The target, a YdhG-like domain-containing protein, had the sequence: MSKPAPNEQVTQHIAKMTPQVAQTMQAIREVILESSPEIDEHIKWNSPAFYYTGEMKAFDAKEYKRDLVVYNLRKNGSIMLVFPTGATINDTTGILEGNYTDGRRMITVTNITDLQNKKQALQTVIKQWLDLIEK

The starting design, an 81-residue helical minibinder, had the sequence: GMTQPEVNRLVRDLAAVSDELEEAEAGEVSPDLQRRYRRLRRAWRRLYREAEEAGDEQAIAALDFDNQLLNAMATFMRRLQ

In silico complex, binder last:
């Protein structure tokens, strides 16, 4: 059997979670992917991660920060969304958490109801991040 | 919240180990790199305990992701050996 495709690997990872966590992870996944056709998914850092697939400026290395966001499963079952370069975003929504010097920022999602409350802000910061990419 | 200087140092040291590990993908994982990884894991554990005792939720959140990075590095090193 061939290795699973990256999206199948994300599905398999989510399937290993408890039902509530899996349902929340899947809902977040759908919100992130629907934000742009230039976002795709894979497993990175042992977790579901989402990255920019589009064209970047010729002078920028393609690894400049294609990484949009990665899941971190907290002990309490919430999903912390880690934006490795989140500090670059001029966050008009106020949803990004943290002030870390390495530039990471977070959005913590406790369950599906919390996601529904955060959906518009989450998609806004994703689109803001995408707008910063130089082509 | 304020980022603790020791958490910032852990992040920089973790980046250095990650860079050397990427070079090892082209070759091998040295015993020195493994010792540095173990030192970072111990430093992480100490900092995490301190953050929990202080109730420093911002530090705990950062260290939760650092733990994930350390775990991913450990998995990767095992596959190279």
């Amino acid at each position: 059997m061939s290795k699973p495709a990256p999206n199948e690997q994300v599905t398999q990872h989510i399937a290993k979670m408890t039902p509530q966590v899996a349902q929340t992870m899947q809902a977040i996944r759908e919100v992130i992917l629907e934000s742009s056709p230039e976002i795709d998914e894979h497993i990175k850092w042992n977790s579901p991660a989402f990255y920019y697939t589009g064209e970047m400026k010729a002078f920028d290395a393609k690894e400049y920060k294609r990484d949009l966001v990665v899941y971190n499963l907290r002990k309490n079952g919430s999903i912390m969304l880690v934006f490795p370069t989140g500090a670059t975003i001029n966050d008009t929504t106020g949803i990004l958490e943290g002030n870390y010097t390495d530039g990471r920022r977070m959005i913590t999602v406790t369950n599906i109801t919390d996601l529904q409350n955060k959906k518009q802000a989450l998609q806004t910061v994703i689109k803001q991040w995408l707008d910063l990419i130089e082509k | 919240g304020m980022t603790q200087p020791e958490v910032n140092r852990l992040v920089r040291d973790l980046a250095a180990v990650s860079d050397e590990l990427e070079e090892a993908e082209a070759g091998e994982v040295s015993p020195d790199l493994q010792r540095r990884y173990r030192r970072l894991r111990r430093a992480w554990r100490r900092l995490y305990r301190e953050a929990e005792e202080a109730g420093d939720e911002q530090a705990i959140a950062a260290l939760d992701f650092d733990n994930q990075l350390l775990n991913a590095m450990a998995t990767f090193m095992r596959r190279l050996q």

The site spanned several target strands and neighboring loops. From the binder's third helix, F65 lay on a hydrophobic patch of target W45, V70 and V82, while Q68 hydrogen-bonded to target S47, N72 and the backbone of W45 and Y71. Binder D64 and D66 formed salt bridges with target R74 and R104, respectively, and the first helix reached target loop residues T101 and D102. All structures and outcomes were computed; no binder was made or assayed.

## Design 1

D64→Y + F65→I was predicted to bind far worse than the starting design, which remained the current lead. The changes removed the charge facing target R74 and replaced the aromatic ring on target W45, V70 and V82 with a shorter, branched side chain. Isoleucine may have covered that patch poorly, but the binder could not be placed reliably, and neither change could be singled out.

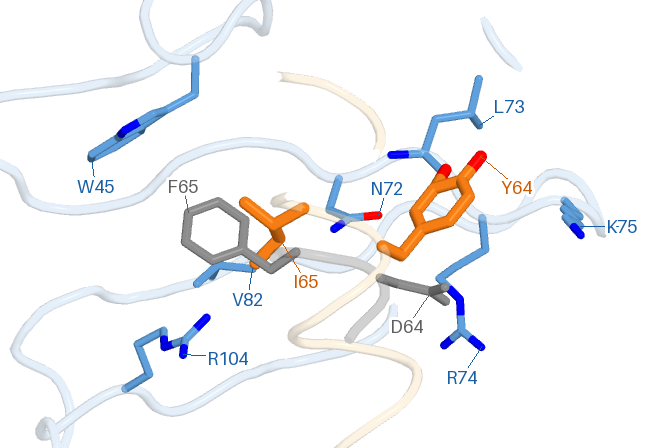
Binder changes D64→Y + F65→I, with old side chains in gray, new ones in orange, and target residues including W45, R74 and V82 in blue. In every panel, a dashed line is a polar contact in that particular model; the text follows the consensus of the predictions, so the two can differ.

## Design 2

V11→I + F65→Y + Q68→E was computed to be highly unfavorable. Binder V11 had rested against target D102. Tyrosine added a hydroxyl at the hydrophobic patch, and glutamate replaced an amide that can donate hydrogen bonds with a charged group that normally only accepts them. Either could be costly to bury, although no dependable model of the complex emerged to show it.

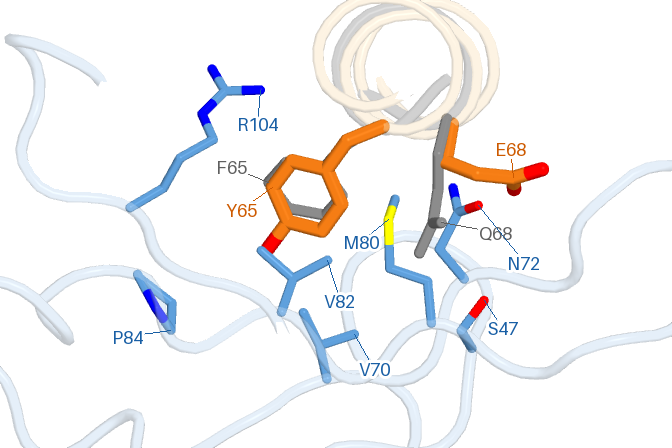
F65→Y + Q68→E laid onto the earlier design's pose, near target S47, V70, N72 and V82.

## Design 3

N8→H + Y48→A + A72→I greatly underperformed the current lead in silico. Binder N8 had hydrogen-bonded to target T101, Y48 in the second helix had grazed target K75, and A72 had sat against target W45. Isoleucine might have crowded the tryptophan, but the new binding arrangement was too uncertain to assign a cause.

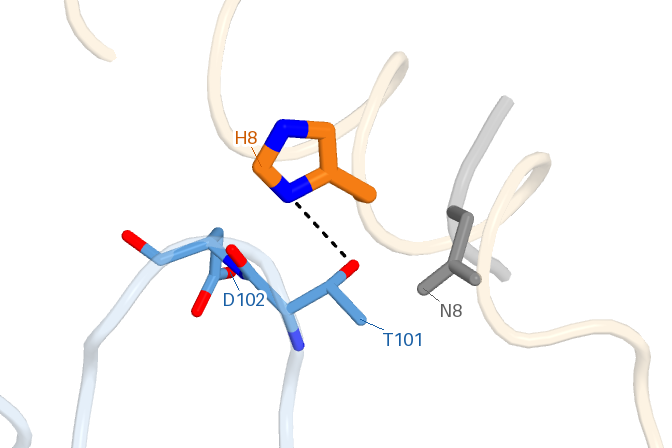
N8→H beside target T101 and D102.

## Design 4

With D64→E + Q68→N, the design was much less likely to bind, by the model, and had no well-defined position on the target. Both changes kept the functional group while altering its reach by one methylene. This suggested that geometry mattered around target N72, which both original residues contacted; asparagine may have been too short to reproduce the hydrogen bonds of binder Q68.

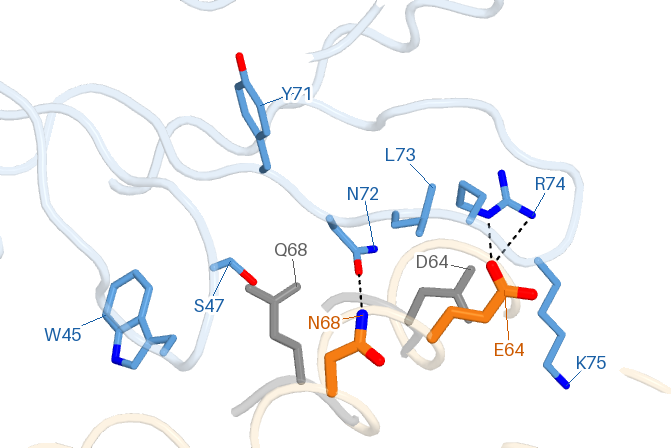
D64→E + Q68→N among target W45, S47, Y71, N72 and R74.

## Design 5

N8→S + S18→D + R78→K was predicted to bind better and became the current lead, carrying all three changes forward. In the binder's first helix, S8 gave up the asparagine's hydrogen bond to target T101 and only brushed D102 and R104. Binder V11 left target D102, while binder R12 gained hydrogen bonds with target Y64 and the D102 backbone.

Binder positions 18 and 78 made no persistent target contact before or after. The gain may have reflected a reseating of the first helix, but could not be credited to one change.

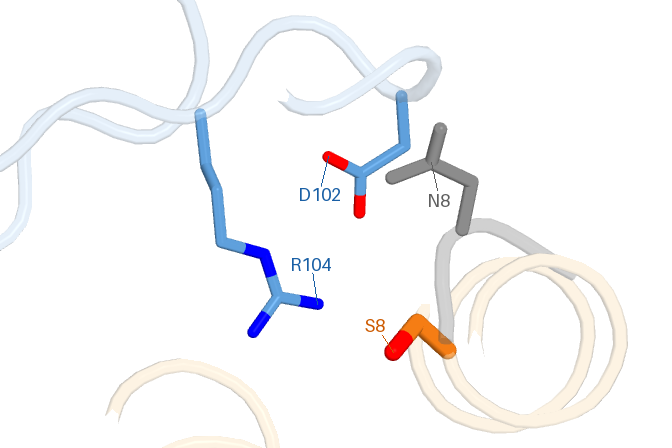
N8→S near target D102 and R104, with the old binder laid onto the new pose.

## Design 6

The model rated A61→E + F65→H as far less likely to bind than the current lead. Binder E61 kept the alanine's contact with target M80 and formed a salt bridge with R74, but also approached the like-charged target E97. Binder H65 touched target W45, V82 and R104, no longer reaching V70. The binder shifted, and its R12 lost its recent contacts. Charge repulsion and a more polar ring on the hydrophobic patch were both plausible costs.

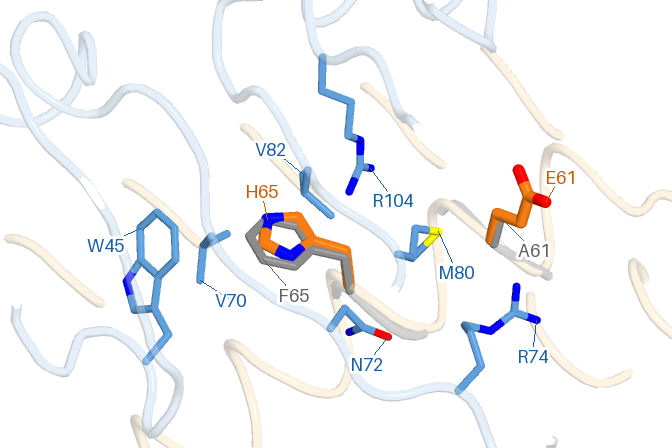
A61→E + F65→H with target W45, V70, R74, M80 and V82.

## Design 7

S8→D + R12→K + D19→E was predicted to bind more weakly. Binder D8 gained a hydrogen bond to target T101, and the salt bridge from binder position 19 moved from target K44 to K62. Binder K12, however, kept none of the arginine's contacts with target Y64, P84 and D102. Lysine offers fewer hydrogen-bonding options than arginine, which may have contributed, as might an added acid near target D102.

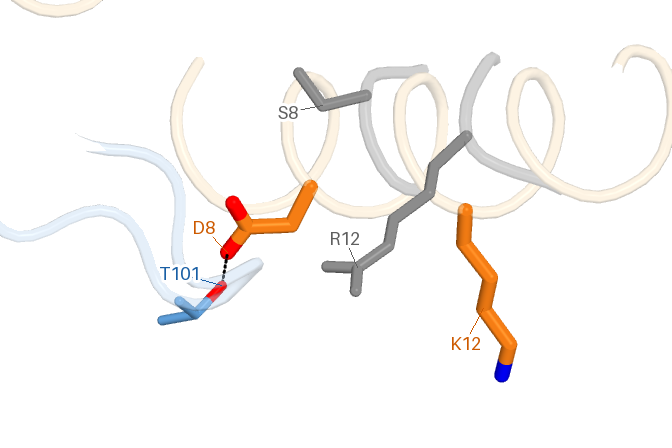
S8→D + R12→K with target T101, the old binder superimposed on the new pose.

## Design 8

D19→A + T75→S outperformed the current lead in silico and replaced it, so both changes were kept. Binder position 19 traded its salt bridge with target K44 for packing against target A61 and K62, in a helical part of the site. Binder S8 now hydrogen-bonded to target T101 and D102, while binder R12 lost its bonds to target Y64 and D102.

Binder position 75 only skimmed target N46 with either side chain. A small nonpolar residue at 19 may have let the first helix settle more favorably, although that change was not tried alone.

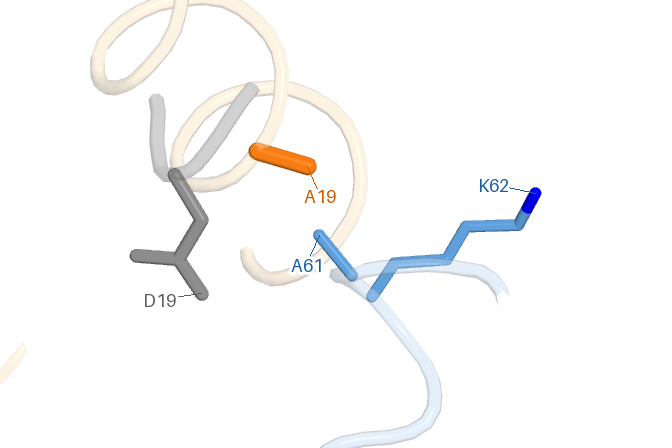
D19→A beside target A61 and K62, with the old binder laid onto the new pose.

## Design 9

V11→A + A16→F + S75→E left predicted binding about the same and was not adopted. Binder A11 still touched target D102 but lost R104, binder F16 made fuller contact with target K62, and binder E75 hydrogen-bonded to target N46. These gains and losses were presumably minor or offset one another.

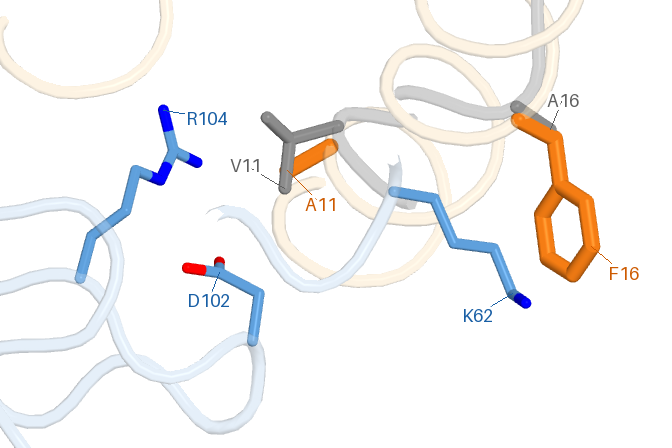
V11→A + A16→F near target K62, D102 and R104.

## Design 10

S8→N + D18→S + A19→D, which restored three starting residues, was computed to be unfavorable. Binder N8 bonded to target D102 and R104 instead of T101 and D102. In the current lead, binder D18 had come to hydrogen-bond with target W45 and Y64, and serine lost both bonds. Binder D19 recovered its salt bridge with target K44, but binder A15 left target K62 and Y64. That ion pair apparently could not make up for the contacts lost along the helix.

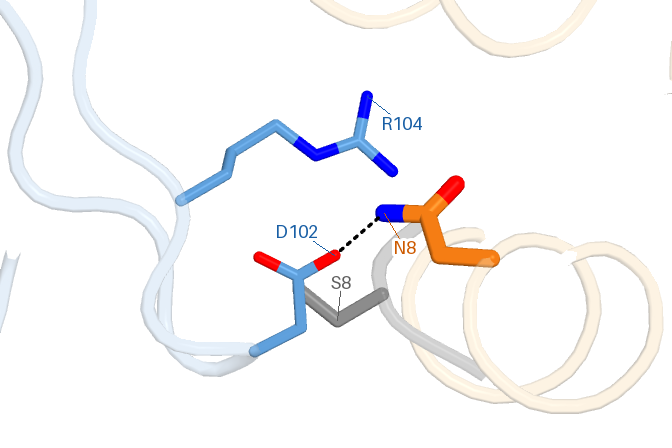
S8→N near target D102 and R104, with the old binder overlaid on the new pose.

## Design 11

A19→I + A61→E + F65→L was predicted to bind much more weakly. Binder I19 retained the alanine's partners, whereas binder E61 exchanged packing against target M80 for a hydrogen bond to Y100. Binder L65 kept target V82 but left W45 and V70 for N72, M80 and M106. Hydrophobicity alone may therefore have been insufficient at position 65, though the accompanying changes clouded that inference.

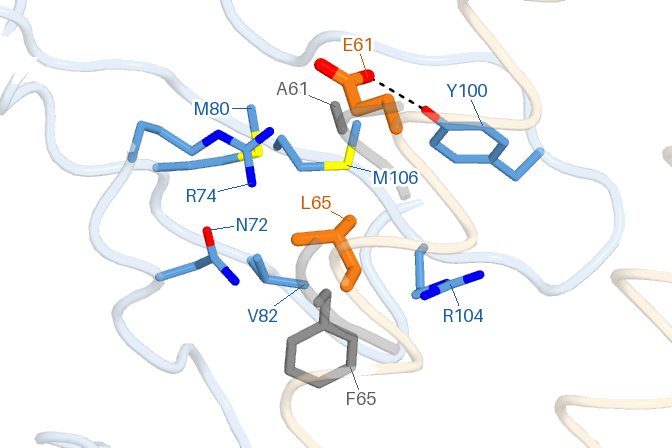
A61→E + F65→L among target N72, M80, V82, Y100 and M106.

## Design 12

Q4→E + A62→S was computed to be roughly neutral, and the current lead stood. Binder S62 preserved the alanine's contacts with target Y100 and R104 and added a hydrogen bond to R104. Binder position 4, previously just touching target Y100, now placed a negative charge near target D102. Repulsion there, or the reduced packing of binder Q68, may have cancelled any benefit.

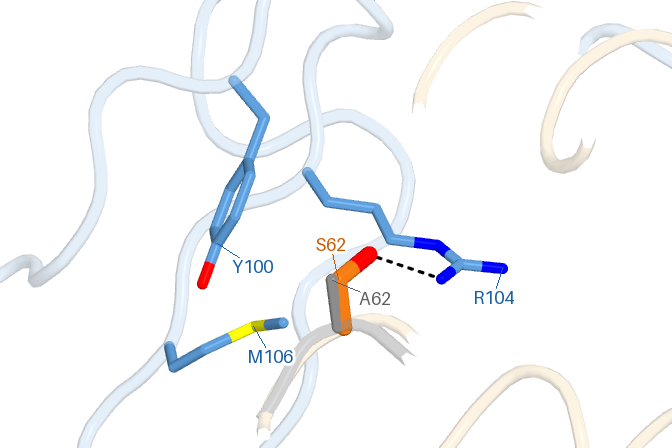
A62→S beside target Y100, R104 and M106.

## Design 13

V7→L + E25→G + S75→D performed on a par with the current lead in silico and was set aside. Binder position 7 stayed at the fringe near target R104, and loop position 25 had no lasting target contact. Binder D75 gained a hydrogen bond to target N46, perhaps worth little because water competes for such bonds at an interface's edge.

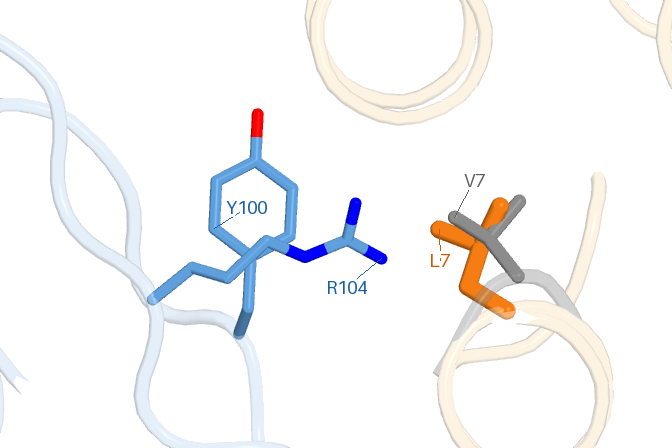
V7→L near target Y100 and R104.

## Design 14

V11→A + R12→D + L69→S was about as likely to bind as the current lead, by the model, and was not retained. Binder A11 again lost target R104, position 12 remained marginal despite its charge reversal, and S69 gave up most of the leucine's contact with target W45. None of the three original side chains appeared essential in this background.

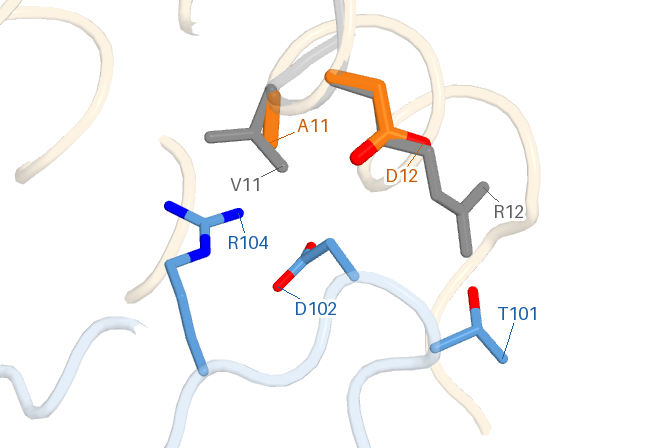
V11→A + R12→D with target T101, D102 and R104.

## Design 15

For A61→Y + D66→Q, predicted binding was far worse. Where alanine had touched only target M80, binder Y61 also lay against R74, E97 and M106 and hydrogen-bonded to E97 and T108. Neutral Q66 lost the binder's salt bridge with target R104. The added contacts seemed unable to compensate for that lost pairing, or the bulky ring carried a cost of its own.

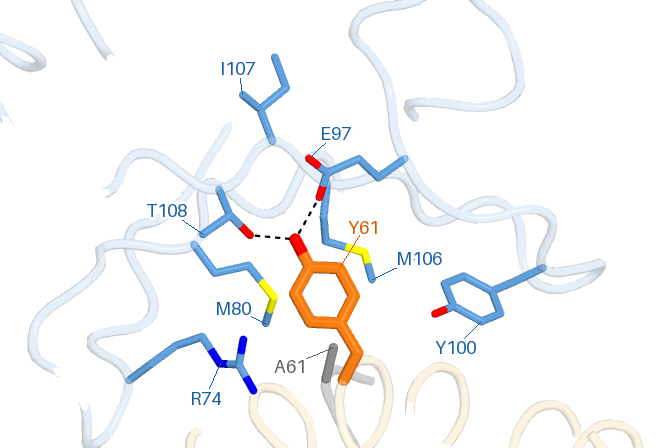
A61→Y among target R74, M80, E97, M106 and T108.

## Design 16

L69→M + S75→D made no appreciable difference to predicted binding, leaving the current lead in place. The flexible binder M69 maintained contact with target W45 and also reached Y64, while binder D75 again hydrogen-bonded to target N46. Both positions seemed tolerant, with little reward for extra contacts.

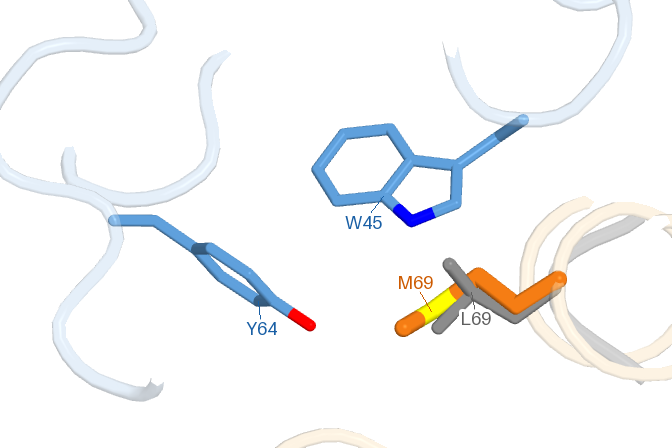
L69→M beside target W45 and Y64.

## Design 17

Q68→I + A72→L underperformed by a wide margin in silico, yielding no trustworthy bound structure. An isoleucine side chain could not supply the hydrogen bonds that binder Q68 had made to target S47, N72 and the nearby backbone, and leucine added bulk where binder A72 had met target W45. Unsatisfied polar groups and crowding were both possible explanations.

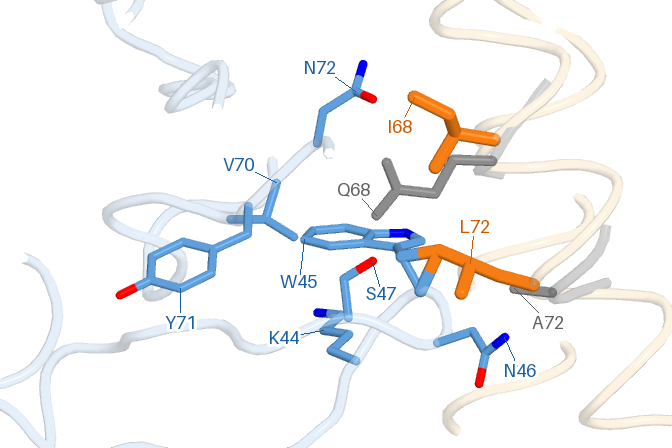
Q68→I + A72→L with target W45, S47, Y71 and N72.

## Design 18

S8→Y + V11→T + A15→S was predicted to bind worse. Binder Y8 leaned on target T101 and D102 without the serine's hydrogen bonds. Binder T11 added a hydrogen bond to target R104, and binder S15 kept target Y64 but lost K62. The target loop may have been better suited to a small hydrogen-bonding partner than to a large ring.

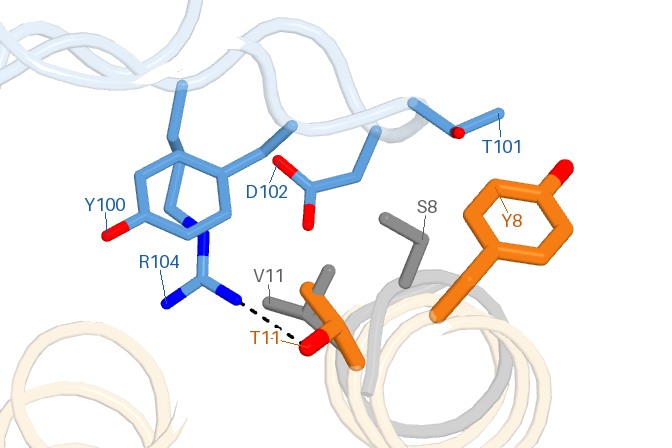
S8→Y + V11→T near target T101, D102 and R104.

## Design 19

E52→D + D64→A was computed to bind about as well as the current lead and did not displace it. Binder position 52, in the second helix, had no regular target partner. Binder A64 lost the salt bridge with target R74 but packed against that residue and kept the backbone hydrogen bond with target N72. The charge thus appeared dispensable, suggesting that designs 1 and 4 suffered from larger side chains here or from their other changes.

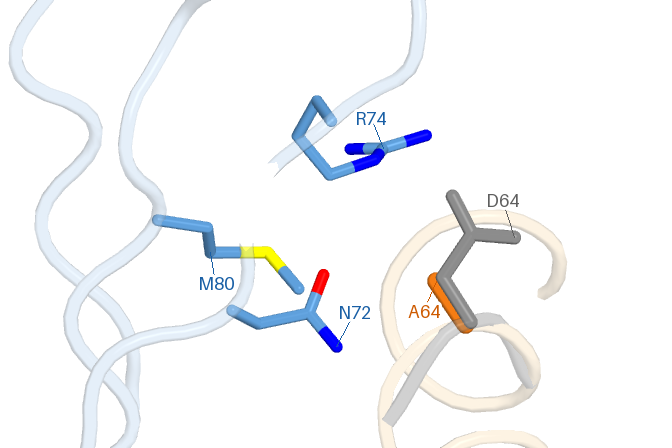
D64→A beside target N72, R74 and M80.

## The overall best design

Design 8 was the best overall and was predicted to bind far more tightly than the starting design. It carried N8→S + S18→D + D19→A + T75→S + R78→K, giving the sequence: GMTQPEVSRLVRDLAAVDAELEEAEAGEVSPDLQRRYRRLRRAWRRLYREAEEAGDEQAIAALDFDNQLLNAMASFMKRLQ

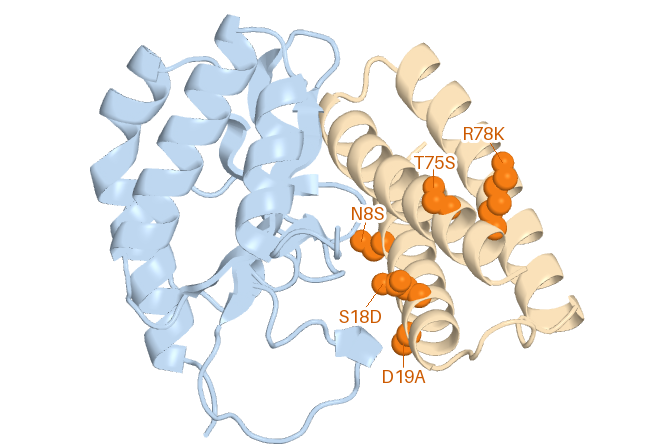
The final complex, with the target in pale blue, the binder in pale orange, and side chains that differ from the start as orange spheres.

The predictions favored preserving the center of the binder's third helix: phenylalanine at 65 on target W45, V70 and V82, glutamine at 68 for target S47, N72 and the adjacent backbone, aspartate at 66 opposite target R104, and small alanines at 61 and 72. Every design altering any of these fared far worse in silico, although each carried several changes, so their individual importance remained an inference.

Along the binder's first helix, the predictions favored a combination of serine at 8 for target T101 and D102, aspartate at 18 for target W45 and Y64, and alanines at 15 and 19 against target K62 and its neighbors. Binder positions 11, 12, 62, 69 and 75 tolerated substitutions in the best design, as did 64 when reduced to alanine. The computed results argued against bulk at binder positions 8, 61 and 72, against even conservative replacements of F65 or Q68, and against adding salt bridges or hydrogen bonds at the expense of the existing fit.